# A minibinder against a HicA family toxin

The starting design was a 91-residue helical minibinder set against a HicA family addiction module toxin from a Poribacteria bacterium. All structures and binding effects described here were computed, and none were measured.

Target sequence: MAISSREVIKRLRKEKWMLVHVVGSYHHYKHPNKPGRVTVPHPKKDLRRQTLLSICRQAGWNGWDPNWRKRKKSTRGVLCIGITLL

Starting binder sequence: GDEEIEREIKRIYERARRAGGGYEEAGADFARRKVRELLEEFGEDPDDVFIELTEAIVRALERLGIRDEAVRDALNMAILEALEEAEAEAQ

Computed backbone of the complex, before any changes:
Amino acid sequence: MAISSREVIKRLRKEKWMLVHVVGSYHHYKHPNKPGRVTVPHPKKDLRRQTLLSICRQAGWNGWDPNWRKRKKSTRGVLCIGITLL
Amino acid sequence: GDEEIEREIKRIYERARRAGGGYEEAGADFARRKVRELLEEFGEDPDDVFIELTEAIVRALERLGIRDEAVRDALNMAILEALEEAEAEAQ
């Protein structure tokens, strides 16, 4: 399944990245607690693999995890993310 | 539109300059109103709202010549928080 710029930006939003600059299609994001920027071409329905991998490096992700929403902080038997940490 | 957002950002910026700060509260009020409008009145998806509002804010700040990172960051944070609030209410 193709990975869109919208899906990438959705993850950036959930991780608190902020849009700081737009040049043409290039949207530049910055995080208050992380160095560097993430540059995303938007809108794109189907990001080229090389572009997606570059975005992942900039964001500090180990490649693209299509299940990034579902497995955060839950590795074993714990079904509710974040419950034990309250 | 963009024209309304630009006017509101200008108003927020000018008042905060006079007071020596206060972008967070004014930005939160603005963000809450715009996020609610787009989600509720226009039926937009939260991710589309995020993209549209943050793009409009960047455009507005550029047109106004505002390069203050504190203003930009406060408005961005307000949008993120307003979207979190709206998503929590939908639960």
């Amino acid at each position: 399944m193709a990975i869109s710029s919208r899906e990438v930006i959705k993850r950036l939003r959930k991780e608190k990245w902020m849009l700081v600059h737009v040049v043409g299609s290039y949207h530049h994001y910055k995080h208050p607690n992380k160095p560097g920027r993430v540059t995303v071409p938007h809108p794109k329905k189907d990001l080229r693999r090389q572009t997606l991998l570059s975005i992942c490096r900039q964001a500090g992700w180990n490649g693209w995890d299509p299940n990034w929403r579902k497995r955060k902080k839950s590795t074993r038997g714990v079904l509710c993310i974040g419950i034990t940490l309250l | 539109g963009d024209e309304e957002i630009e006017r509101e950002i200008k108003r927020i910026y000018e008042r905060a300059r006079r007071a020596g700060g206060g972008y967070e509260e004014a930005g939160a009020d603005f963000a809450r109103r715009k996020v609610r409008e787009l989600l509720e009145e226009f039926g937009e998806d939260p991710d589309d709202v995020f993209i549209e509002l943050t793009e409009a804010i960047v455009r507005a700040l550029e047109r106004l010549g505002i390069r203050d990172e504190a203003v930009r960051d406060a408005l961005n944070m307000a949008i993120l928080e307003a979207l979190e609030e709206a998503e929590a209410e939908a639960q």

The binder lay with helices 3 and 4 across a helix and the adjoining strands of the target. Its acidic D45, D47, D48, E84 and E87 faced a basic stretch formed by target R6, K10, R13, K14 and K16. Binder F50 rested on target I9, R13 and Y29, while binder T54, V58, R72, D73 and N76 lined the target strand from M18 to V20.

## Trial 1: D47G/F50S/N76S

Binder D47 had paired with target K10 and R13, F50 had covered target I9, R13 and Y29, and N76 had hydrogen-bonded to the target's L19 backbone. The mutations severely compromised predicted affinity. No reliable pose emerged, possibly because a charge and an aromatic ring were removed together.

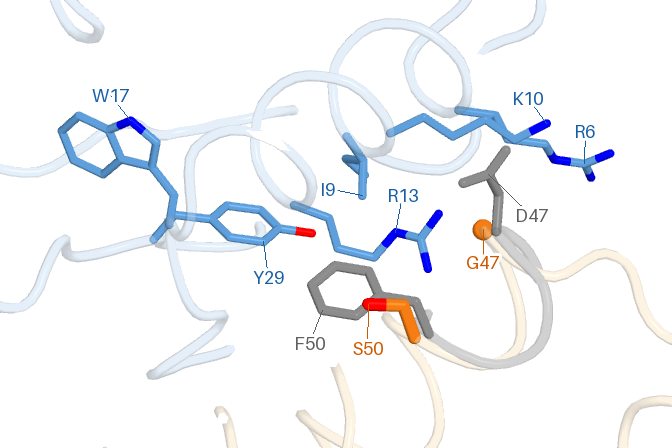
F50S and D47G near target I9, K10, R13 and Y29, with old side chains gray, new ones orange and target residues blue. Throughout, dashed lines are the polar contacts of just the one model drawn; the text counts only contacts that most of the models share.

## Trial 2: D48Q/E62L/N76Y

Binder D48 had paired with target R6, E62 had grazed target H21 and V22, and N76 had met target M18 and L19. In this variant, the binder's modelled hold was far weaker. The pose changed: Q48 hydrogen-bonded to target K45, Y76 reached target H27 and H42, and L62 had no steady partner. Tyrosine may have been too bulky for the original site.

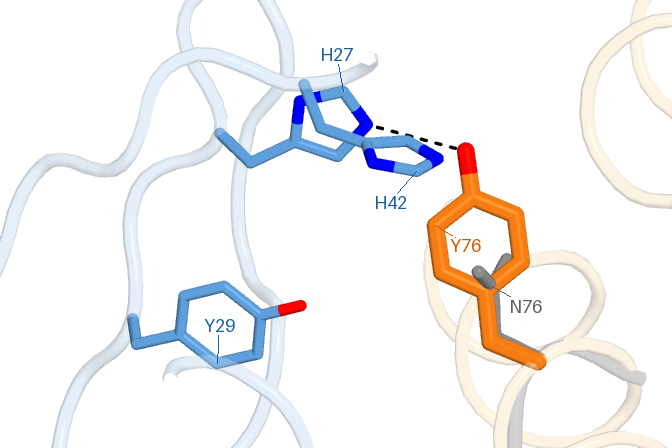
N76Y near target H27, Y29 and H42, with the old binder laid onto the new pose.

## Trial 3: D48E/V58Y/E87N

Binder D48 had formed a salt bridge with target R6, V58 had touched target L19, and E87 had paired with target R13 and K14. The variant's affinity was estimated to be far below that of the running best. Its placement was uncertain; a large ring at position 58 may have crowded the target strand.

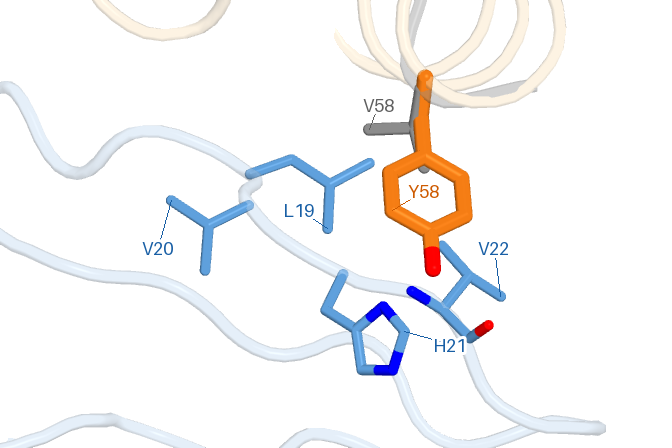
V58Y beside target L19 to V22, laid onto the earlier pose.

## Trial 4: D45G/D47N/V58A

Binder D45 had paired with target R6, D47 with target K10 and R13, and V58 had leaned on target L19. The mutations sharply reduced predicted affinity. No dependable pose remained, plausibly because less negative charge faced the basic target helix, though alanine also offered less packing surface.

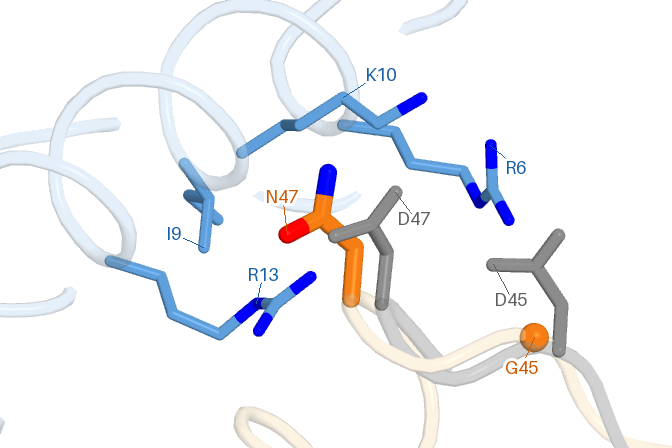
D47N and D45G near target R6, K10 and R13, laid onto the earlier pose.

## Trial 5: D47Y/F50M/E69H

Binder D47 and F50 had both contacted target R13 and its neighbors, while E69 had only brushed target K30. The binder's computed hold became much weaker. New contacts could not be assigned, but losing both the carboxylate and the ring beside target R13 was a possible cause.

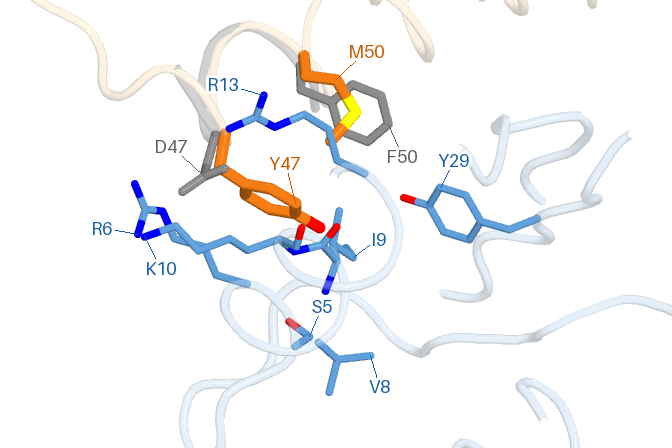
D47Y and F50M near target I9, K10, R13 and Y29, laid onto the earlier pose.

## Trial 6: D45Y/R72W/E87W

Binder D45 had paired with target R6, E87 with target R13 and K14, and R72 had lain on target V20 near K30. Estimated affinity fell far below that of the running best. The variant found no convincing pose, perhaps because bulky aromatics suited these charged surroundings poorly.

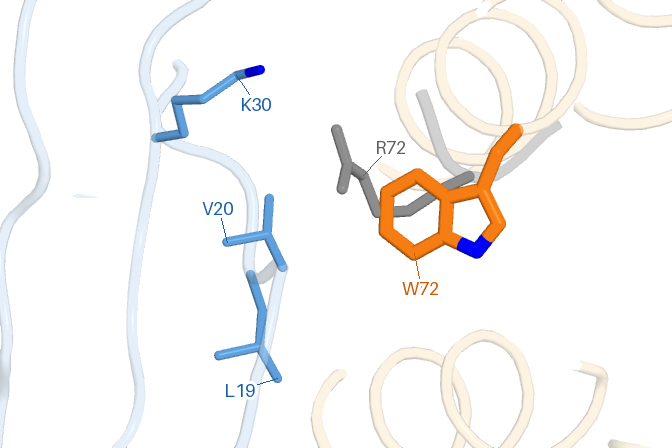
R72W near target L19, V20 and K30, laid onto the earlier pose.

## Trial 7: N76S/E84P/E87D

Binder N76 had bonded to the target's L19 backbone, while E84 had paired with target K16 and E87 with target R13 and K14. The mutations largely spared predicted affinity, but were not carried forward.

S76 still touched target M18 without the bond to L19, the P84 backbone hydrogen-bonded to target R13, and D87 grazed target K14 and R69. Binder D47 also lost its salt bridge to target K10. Either the lost interactions were dispensable or new packing compensated: binder V58, M77 and A86 now met target H21, M18 and K14, respectively.

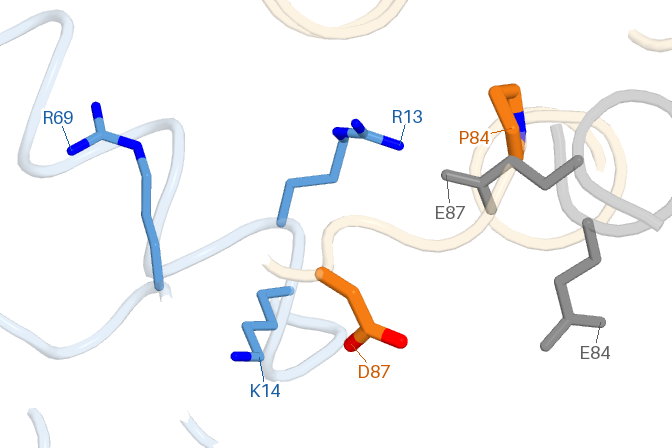
E87D and E84P near target R13, K14 and R69, with the old binder laid onto the new pose.

## Trial 8: F50A/E69Q/D73E

Binder F50 had covered target I9, R13 and Y29, E69 had skimmed target K30, and D73 had touched target M18. In this variant, the predicted hold was weaker. A50 reached only target R13, Q69 grazed target V20, and E73 stayed on target M18. Binder D47 lost its salt bridge to target R13. Losses around the missing ring probably outweighed gains elsewhere, including a hydrogen bond from binder T54 to that arginine.

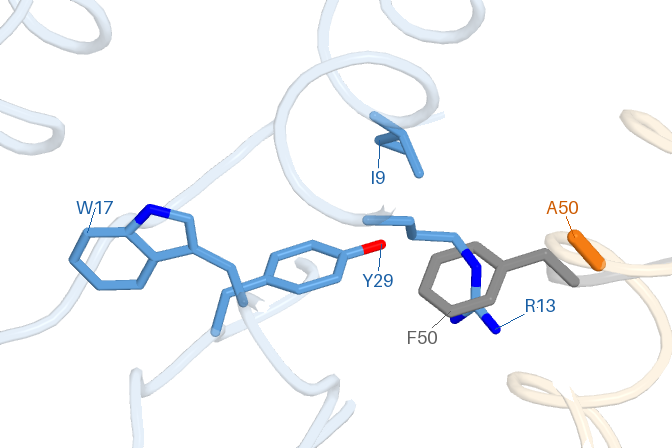
F50A beside target I9, R13, W17 and Y29.

## Trial 9: P46D/F50M/L83F

Binder P46 and L83 had lightly contacted target R13, against which F50 had packed. Affinity was estimated to be far lower than that of the running best. No trustworthy pose resulted. Flexible methionine may have replaced the flat ring poorly, though the other mutations could have contributed.

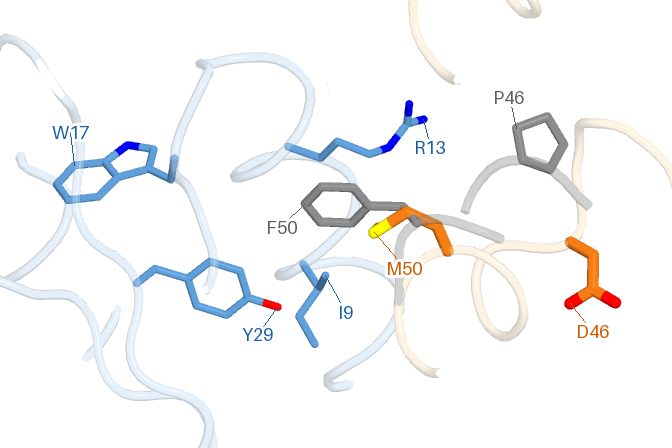
F50M and P46D near target I9, R13, W17 and Y29.

## Trial 10: D47P/E62T/E87P

Binder D47 and E87 had formed salt bridges along the target helix, and E62 had brushed target H21 and V22. The mutations greatly compromised computed affinity. The pose was unresolved. The prolines removed negative charge and, lacking a backbone amide hydrogen, may also have disturbed the binder's helices.

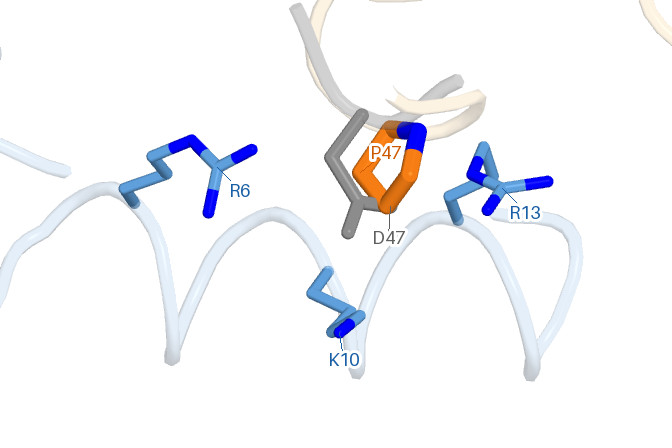
D47P near target R6, K10 and R13, laid onto the earlier pose.

## Trial 11: R15E/T54S/R72Q

Binder R15 had made no steady target contact, T54 had touched target L19, and R72 had rested on target V20, close to the likewise positive K30. The binder's predicted hold was stronger, and this variant became the running best.

Q72 kept the packing and hydrogen-bonded to the target's V20 backbone. S54 stayed on target L19, E15 remained off the interface, and binder L80 took over from D73 against target M18. The neutral amide at 72 plausibly helped by easing repulsion while adding a bond, although its effect was not isolated.

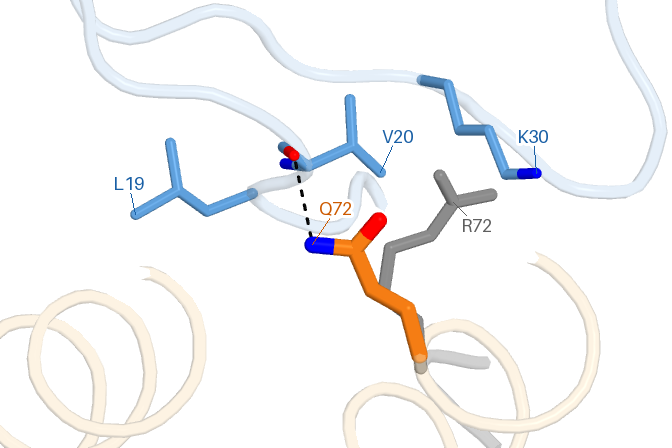
R72Q beside target L19, V20 and K30.

## Trial 12: F50H/E55D/D73L

In the new running best, F50 sat against target I9, R13 and Y29, E55 hydrogen-bonded to target H27, and D73 paired with target K30. The variant's estimated affinity was far lower. Without a reliable pose, the more polar ring, the shorter acid and the lost charge all remained possible causes.

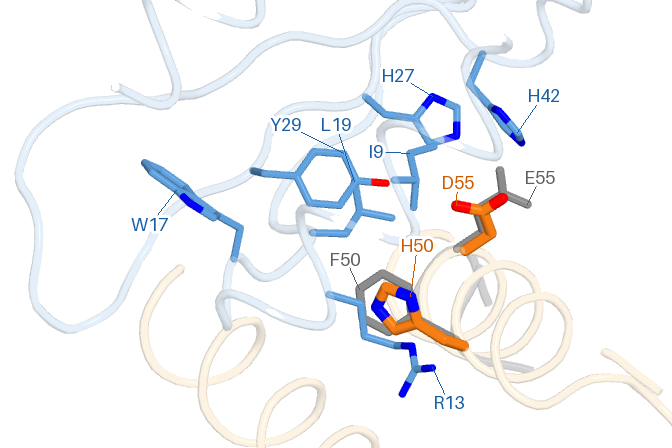
F50H and E55D near target I9, R13, H27 and Y29.

## Trial 13: F50Q/N76D/E84Q

Binder F50 had covered target I9, R13 and Y29, N76 had bonded to the target's L19 backbone, and E84 had paired with target K16. The mutations cut predicted affinity steeply. The binder shifted, placing Q50 on target Y26 and T39, D76 in a salt bridge with target R37, and Q84 on target V23 and G24. These contacts apparently could not replace the original ones.

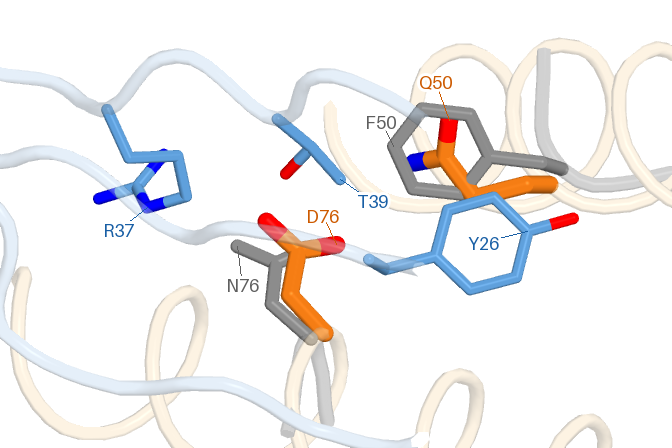
F50Q and N76D near target Y26, R37 and T39, with the old binder laid onto the new pose.

## Trial 14: N76D/L80I/E84K

Binder N76 had met target M18 and L19, L80 had lain against target R13, K16 and M18, and E84 had paired with target K16. The modelled hold was weaker. In a different pose, D76 hydrogen-bonded to target H28, I80 touched target V23 and Y26, and K84 had no steady partner. Aspartate lacks asparagine's side-chain donor and lysine could repel target K16, so either may have disfavored the old pose.

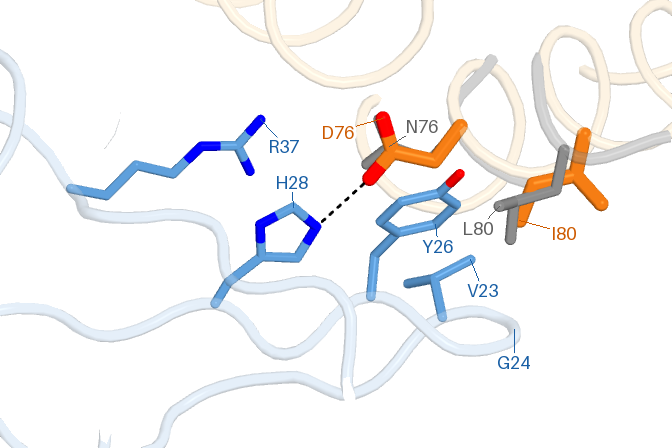
L80I and N76D near target V23, Y26 and H28, with the old binder laid onto the new pose.

## Trial 15: P46A/N76L/L80E

Binder P46 had grazed target R13, N76 had bonded to the target's L19 backbone, and L80 had touched target R13, K16 and M18. Affinity was estimated to be far below that of the running best. The binder moved, with A46 skimming target Y26, L76 on target V23, and E80 on target G24 and Y26. Swapping polar and nonpolar character at 76 and 80 probably spoiled the original fit.

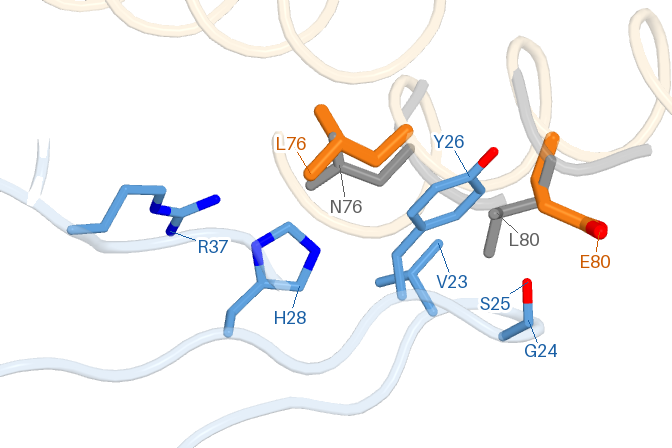
L80E and N76L near target V23, G24 and Y26, with the old binder laid onto the new pose.

## Trial 16: G27A/F42E/P46V

Binder G27, in helix 2, and F42, in a loop, had made no steady target contact, while P46 had brushed target R13. The mutations boosted predicted affinity and were kept. A27 and E42 stayed off the interface and V46 still only grazed target R13, so their contacts did not explain the gain. Alanine favors helices more than glycine does and may have steadied the fold.

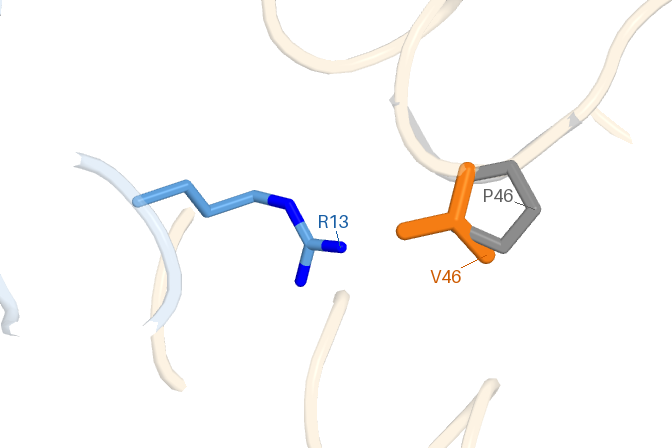
P46V beside target R13.

## The final design

The best design overall was R15E/G27A/F42E/P46V/T54S/R72Q, with a confidently modelled interface and predicted binding far better than at the start.

Final binder sequence: GDEEIEREIKRIYEEARRAGGGYEEAAADFARRKVRELLEEEGEDVDDVFIELSEAIVRALERLGIRDEAVQDALNMAILEALEEAEAEAQ

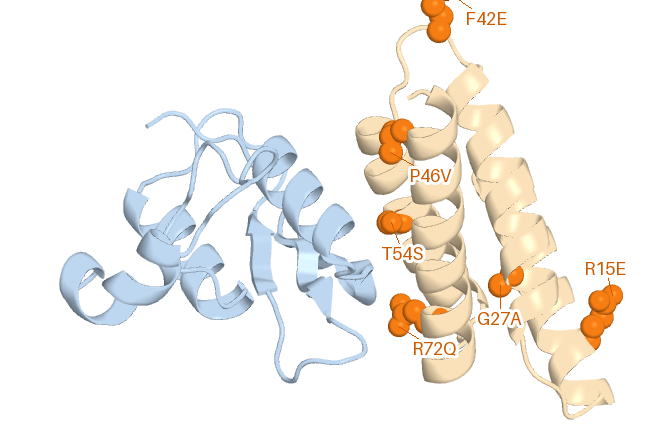
The final complex, with the target pale blue, the binder pale orange and side chains that differ from the start as orange spheres.

## What this target wants from a binder

Because mutations always came in groups, preferences at single positions were inferred. The predictions favored acids at binder 45, 47 and 48 facing target R6, K10 and R13, and phenylalanine at 50 against target I9, R13 and Y29. Every variant that replaced D47 or F50 fared worse.

Along the target strand from M18 to V20, they favored compact side chains at binder 54 and 58, leucine at 80, and neutral amides at 72 and 76 that could bond to the backbone. Serine at 76 was tolerated in one combination, as was losing the salt bridges from 84 and 87. Near target K30, the favored arrangement was a neutral binder Q72 with acidic E69 and D73.

The predictions argued against stripping acids from the start of helix 3, placing bulky aromatics at binder 58, 72 or 76, or putting aspartate or leucine at 76.